# A minibinder against a phage tail assembly protein

A tryptophan, with its broad indole ring, is the landmark of this site. It sits on a helix of the target, a phage tail assembly protein from an unclassified Methylobacterium, among nonpolar side chains and neighbouring strands and loops. The binder is a 64-residue miniprotein with two helices. Nothing here has been assayed: every structure and every effect on binding is a model's prediction.

Target sequence, possibly one domain of the full protein: MSDAKPIVVPLSKPWTLPDGDVTMVLEMREPVAADFMALDHMPVTINLARKDFEPVFHPTAMSAFLGRLASQPPSFIGKLPPSDWVAAAWAVVPFFVPGSDPKPSAAPSSSD

Starting binder: SSLTLEDLVEMMRRRIRRNARRIAREAAKERGLDPDDEEAIKEVKEELEKALDNNIARIKKVFN

Predicted structure:
Amino acid sequence: MSDAKPIVVPLSKPWTLPDGDVTMVLEMREPVAADFMALDHMPVTINLARKDFEPVFHPTAMSAFLGRLASQPPSFIGKLPPSDWVAAAWAVVPFFVPGSDPKPSAAPSSSD
Amino acid sequence: SSLTLEDLVEMMRRRIRRNARRIAREAAKERGLDPDDEEAIKEVKEELEKALDNNIARIKKVFN
Repeated sequence: MSDAKPIVVPLSKPWTLPDGDVTMVLEMREPVAADFMALDHMPVTINLARKDFEPVFHPTAMSAFLGRLASQPPSFIGKLPPSDWVAAAWAVVPFFVPGSDPKPSAAPSSSD
Repeated sequence: SSLTLEDLVEMMRRRIRRNARRIAREAAKERGLDPDDEEAIKEVKEELEKALDNNIARIKKVFN
């Protein structure tokens, strides 16, 4: 429905936004189809050939995706402490799980 | 109310479990196993559950 529930990732340190505001959270909106259509690479894939199903993050694509949802440049996403970046990346993994839920047609799987 | 990292982890858990059979069949094909072999699929689903728990534990360590 009118979900609009933000995805809120607590940060380990204060983070200064480009406008100068300081926050202790990374706030992201739920993605829409256009956010997936903008991707050149999958931000995360799950290795089906391995017994541990190890997820593999594509850092550049993930940072771009997180930036779109947070309305921040990917370069600012890249300034997050590594643990905070990882937490944010994991917060959006559900949108890339193969299945019927989030949504629309497949995430792009373009190579190269 | 807002969605916390823990809420999102639980959402991921639910989605994986809802799709577990399909994911297991896809994994079986990737591994050269018979995706119609119910015992093989059961074992791959168990592997998926262990992997899910392990990765959730890793995330929680980073978050805390």

In the starting model, the binder's first helix runs from target Pro94 and Phe95 to the loop carrying target Leu48 and Phe53. Its second helix meets the same loop and continues past the tryptophan, target Trp90. Each round makes substitutions in the incumbent, the best design so far, and is compared with it.

## Round 1: Glu26His

The Glu26His variant is predicted to bind the target about as well as the incumbent. On the first helix, binder Glu26 only grazes target Leu48, whereas the histidine ring rests against it. The closer contact brings no evident gain, and the starting design remains the incumbent.

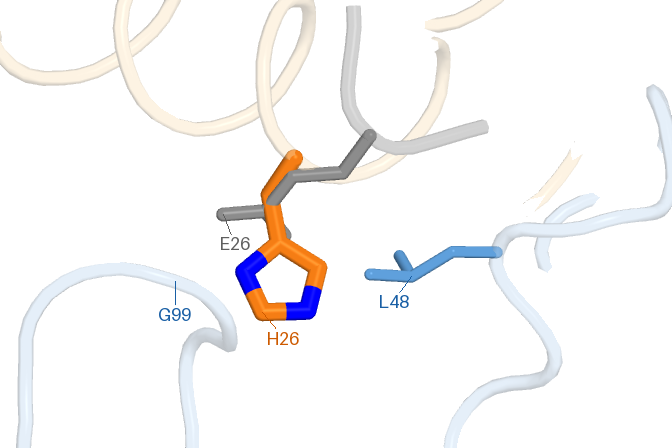
Glu26His beside target Leu48 and Gly99, with the old side chain gray, the new one orange and target residues blue. Dashes in these pictures mark polar contacts in a single prediction; the text counts only contacts that most of the models share.

## Round 2: Arg22Lys and Val62Ala

For Arg22Lys with Val62Ala, predicted binding holds steady. Lysine gives up the faint contact that binder Arg22, on the first helix, has with target Pro98 and Gly99. On the second helix, alanine settles against target Ala87, where valine has no lasting partner. The changes may be individually minor or may cancel; neither is kept.

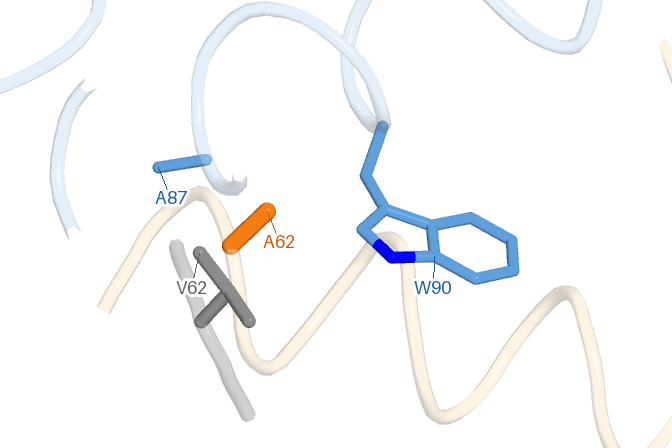
Val62Ala near target Ala87 and Trp90, with the old binder laid onto the new pose.

## Round 3: Ile59Pro

Following Ile59Pro, the complex shows impaired binding in the model. Binder Ile59 lightly touches target Trp90 from the second helix, and the variant cannot be placed with confidence. Proline lacks the backbone NH that a helix needs for hydrogen bonding, so it probably distorts this stretch. Isoleucine stays.

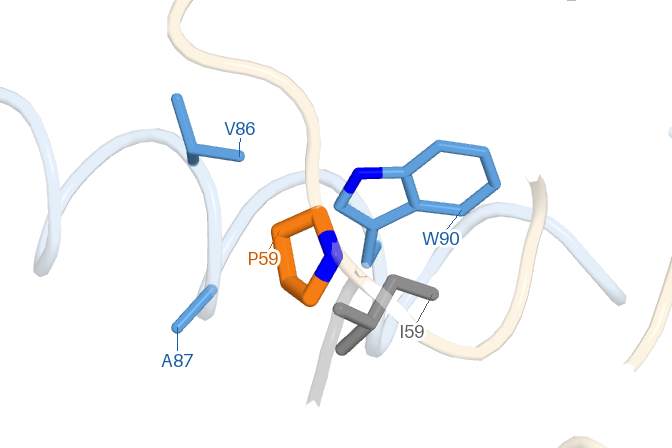
Ile59Pro near target Val86, Ala87 and Trp90.

## Round 4: Glu26Arg

Given Glu26Arg, computed binding stays level. Arginine lies against target Leu48 more fully than glutamate does, and binder Phe63 picks up target Ala87. Since glutamate, histidine and arginine fare alike, position 26 seems indifferent to charge. The incumbent is unchanged.

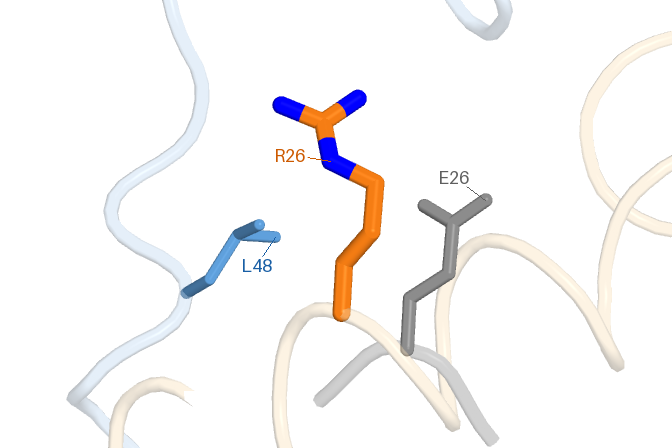
Glu26Arg next to target Leu48.

## Round 5: Ser1Tyr

The Ser1Tyr variant is expected to bind worse. Binder Ser1, at the tip of the N-terminal loop, just brushes target Lys5, and with tyrosine there the model finds no reliable binding mode. So faint a contact does not explain the loss. The substitution is dropped.

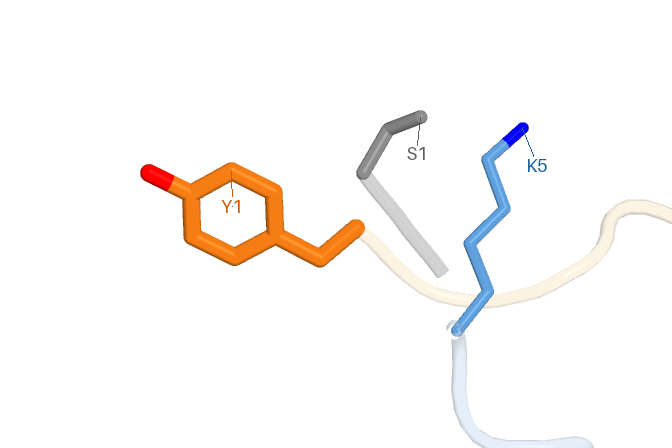
Ser1Tyr beside target Lys5.

## Round 6: Arg15Gln and Arg31Glu

With Arg15Gln and Arg31Glu together, predicted binding deteriorates. Both arginines of the first helix reach the target's backbone: binder Arg15 hydrogen-bonds to Pro94, and binder Arg31 to Leu48 and Arg50 while lying against Ala49. The variant's placement is uncertain.

Glutamine is shorter than arginine, and glutamate cannot donate hydrogen bonds to backbone carbonyls. Either could account for the loss, and both arginines are retained.

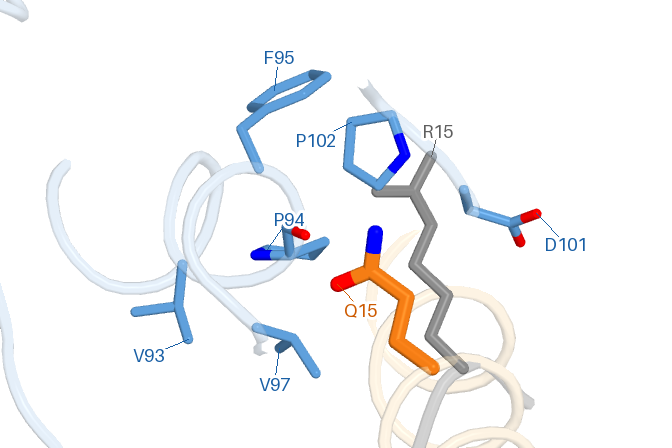
Arg15Gln near target Val93, Pro94, Phe95 and Val97, with the variant laid onto the earlier design's pose.

## Round 7: Asn55Met

Following Asn55Met, the complex shows greatly improved binding in the model. Binder Asn55, on the second helix, touches only target Trp90. Methionine keeps that contact and extends to target Ile46, Pro55 and Val97, while binder Glu30 gains a contact with target Ala49.

These neighbours of position 55 form a hydrophobic pocket. A long, flexible, nonpolar side chain probably fills it much better than a short amide, which is costly to bury without hydrogen-bond partners. The variant becomes the incumbent.

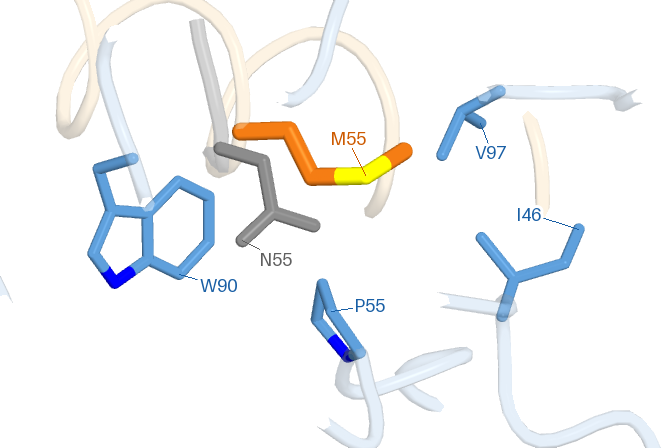
Asn55Met among target Ile46, Pro55, Trp90 and Val97, with the old binder laid onto the new pose.

## Round 8: Leu8Tyr and Leu48Ala

Given Leu8Tyr and Leu48Ala, predicted binding drops sharply. In the incumbent, binder Leu8 on the first helix covers target Pro94 and Phe95, and binder Leu48 on the second leans on target Phe53. No dependable pose emerges for the variant. Tyrosine may be too bulky for the first patch, or alanine too small for the second; this pairing cannot say which. Both leucines stay.

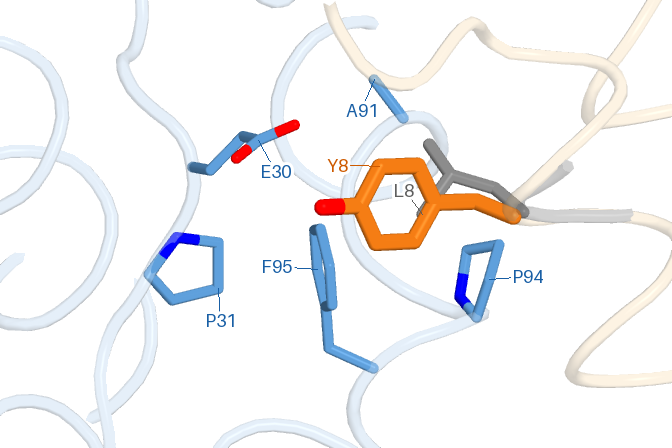
Leu8Tyr near target Glu30, Ala91, Pro94 and Phe95, with the variant laid onto the earlier design's pose.

## Round 9: Leu8Gln and Ala27Phe

The variant with Leu8Gln and Ala27Phe is predicted to bind far worse, and the model cannot settle on its position. Glutamine puts a polar group where binder Leu8 meets nonpolar target Pro94 and Phe95. Phenylalanine adds a large ring on the first helix, where binder Ala27 nestles against target Leu48 and Phe53. Lost hydrophobic contact and crowding are both plausible causes. Neither substitution is carried forward.

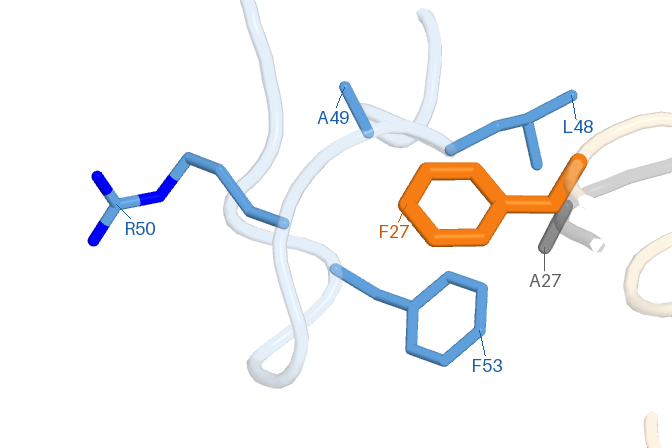
Ala27Phe near target Leu48, Ala49, Arg50 and Phe53, with the variant laid onto the earlier design's pose.

## Round 10: Asp7Glu

For Asp7Glu, modelled binding holds steady. Neither acid makes a persistent contact with the target from this spot on the first helix. Lengthening the side chain while keeping its charge appears to matter little, and the incumbent keeps aspartate.

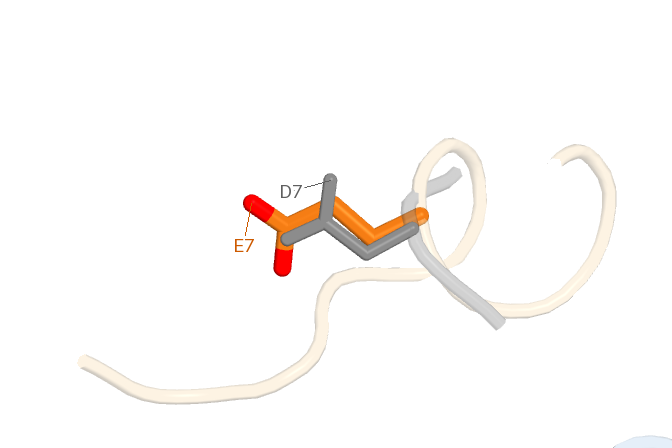
Asp7Glu, with no target residue close enough to be drawn.

## Round 11: Ser2Pro and Arg22Lys

Following Ser2Pro and Arg22Lys, predicted binding is essentially unchanged. In the binder's N-terminal loop, serine touches target Lys5, whereas proline touches target Pro6. Lysine loses the glancing contact between binder Arg22 and target Ser100.

Nearby, binder Arg15 trades its contact with target Pro98 for a hydrogen bond to the backbone of target Val97, and binder Asn19 meets target Gly99. The reshuffling yields no clear advantage, so the incumbent stands.

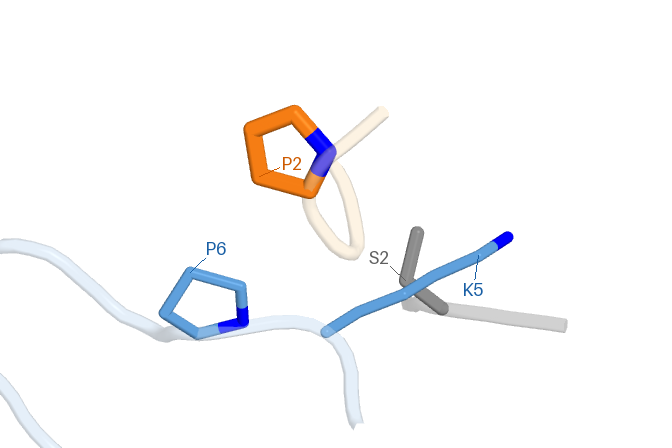
Ser2Pro beside target Lys5 and Pro6, with the old binder laid onto the new pose.

## Round 12: Ala27Val

Given Ala27Val, computed binding falls steeply. Valine touches target Leu48 and Phe53 just as alanine does, but its neighbours suffer. Binder Glu30 loses contact with target Leu48, and binder Arg31 loses its hydrogen bond to that residue's backbone. Farther off, binder Arg15 shifts from target Pro98 to Val97.

The likely reading is that even a modestly larger, branched side chain wedges the helix away from the target loop. That also fits the result with phenylalanine in round 9, although a second substitution is present there. Alanine stays.

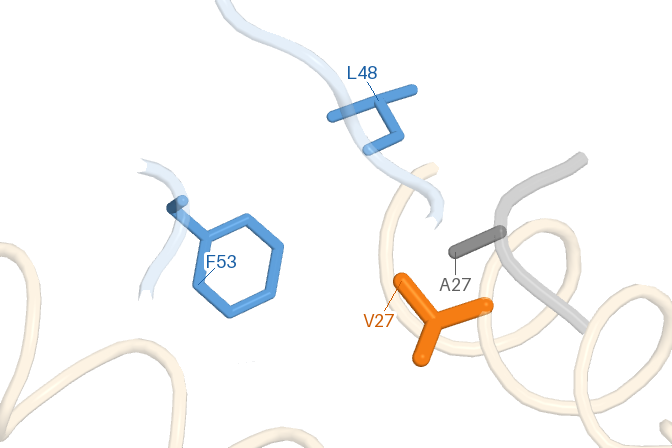
Ala27Val against target Leu48 and Phe53.

## Round 13: Met11Arg and Glu30Ile

The variant with Met11Arg and Glu30Ile is predicted to bind better. Both positions lie on the first helix. Binder Met11 rests on target Pro94 and Phe95, whereas arginine forms a salt bridge with the target's Glu30. At the binder's own position 30, isoleucine keeps the contacts with target Leu48 and Ala49 and removes a charge from beside these nonpolar residues. Binder Arg15 also gains a hydrogen bond to the backbone of target Val97.

The charge pairing and the better hydrophobic match could each help, but neither is tested alone. Both pass into the new incumbent.

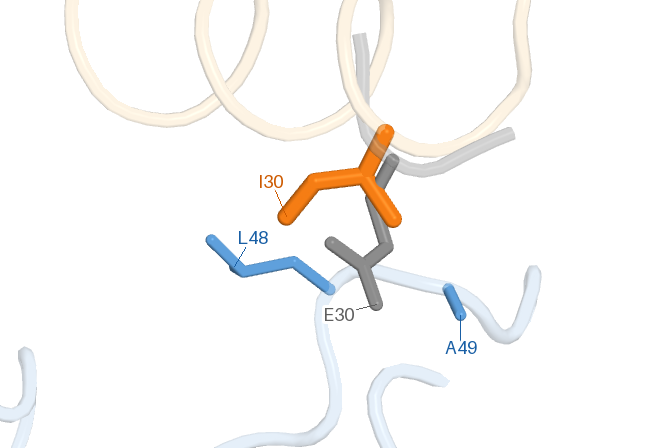
Glu30Ile against target Leu48 and Ala49.

## Round 14: Met12Phe

With Met12Phe, predicted binding deteriorates. Binder Met12, on the first helix, lies against target Pro94 and Val97; phenylalanine keeps Pro94 but swaps Val97 for Val93. Binder Met55 also loses target Val97, binder Arg15 loses its hydrogen bond to that residue's backbone, and binder Ile59 loses target Val93.

The rigid ring seems to disrupt a close-fitting cluster to which flexible methionine can adapt. The substitution is discarded.

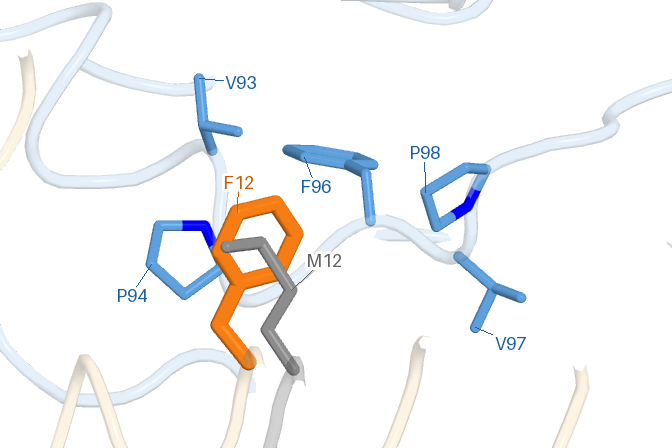
Met12Phe among target Val93, Pro94, Phe96, Val97 and Pro98.

## Round 15: Ile16Val and Val44Ala

Following Ile16Val and Val44Ala, the modelled complex shows about the same binding. On the first helix, the shorter valine keeps target Pro98 but no longer reaches Val97. On the second, position 44 only skims target Phe53 with either side chain. Binder Arg22 gains a hydrogen bond to target Ser100, and binder Arg31 a contact with target Lys51, which may offset the trimming. Neither substitution is adopted.

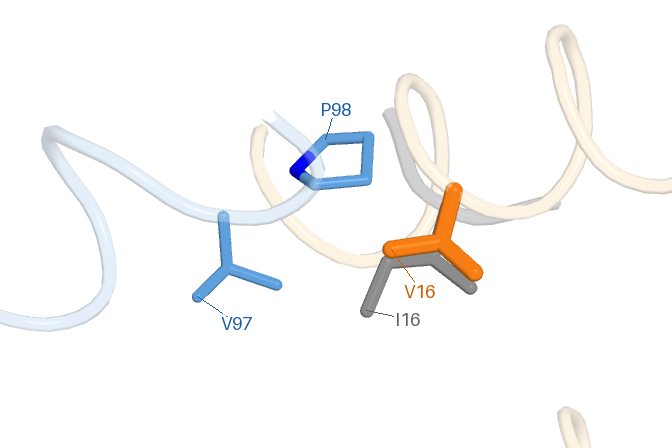
Ile16Val near target Val97 and Pro98.

## Round 16: Arg31Leu

Given Arg31Leu, predicted binding drops heavily, and the variant has no trustworthy placement. Binder Arg31 lies along target Ala49 and hydrogen-bonds to the backbone of target Leu48 and Arg50. Leucine offers nonpolar surface but cannot make those bonds. Nor can the glutamate in round 6, so both results suggest that the guanidinium group anchors this end of the helix. Arginine stays.

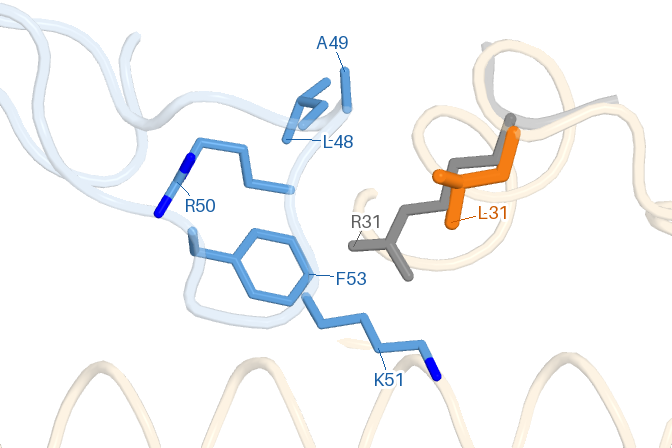
Arg31Leu near target Leu48, Ala49, Arg50, Lys51 and Phe53, with the variant laid onto the earlier design's pose.

## The resulting design

The best design overall is the incumbent from round 13, carrying Met11Arg, Glu30Ile and Asn55Met. It is predicted to bind far better than the starting design, with a confidently modelled interface.

Final binder: SSLTLEDLVERMRRRIRRNARRIAREAAKIRGLDPDDEEAIKEVKEELEKALDNMIARIKKVFN

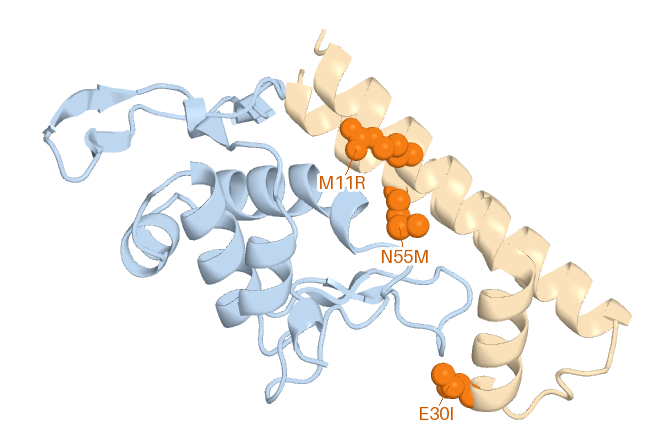
The whole final complex, with the target pale blue, the binder pale orange and side chains that differ from the start as orange spheres.

## What the target wants from a binder

At the pocket formed by target Ile46, Pro55, Trp90 and Val97, the predictions favor a long, flexible, nonpolar side chain, supplied by binder Met55. Binder Leu8, Met12 and Ile59 extend this hydrophobic cover over target Pro94 and its neighbours. Methionine is preferred to phenylalanine at position 12, while the evidence for Leu8 comes only from paired substitutions.

At the loop carrying target Leu48 and Phe53, the predictions favor a very small residue at binder position 27 and an arginine at 31 to hydrogen-bond to the backbone. Binder Leu48 adds nonpolar contact there, and binder Arg15 makes similar backbone bonds at target Pro94 and Val97, though neither is tested alone. Binder Arg11, facing the target's Glu30, and binder Ile30, against target Leu48 and Ala49, are favored as a pair.

The predictions argue against added bulk at binder position 27, a residue that cannot donate hydrogen bonds at 31, proline at 59 and, for unclear reasons, tyrosine at 1. Binder positions 2, 7, 16, 22, 26, 44 and 62 appear to tolerate the substitutions tried, with no predicted gain.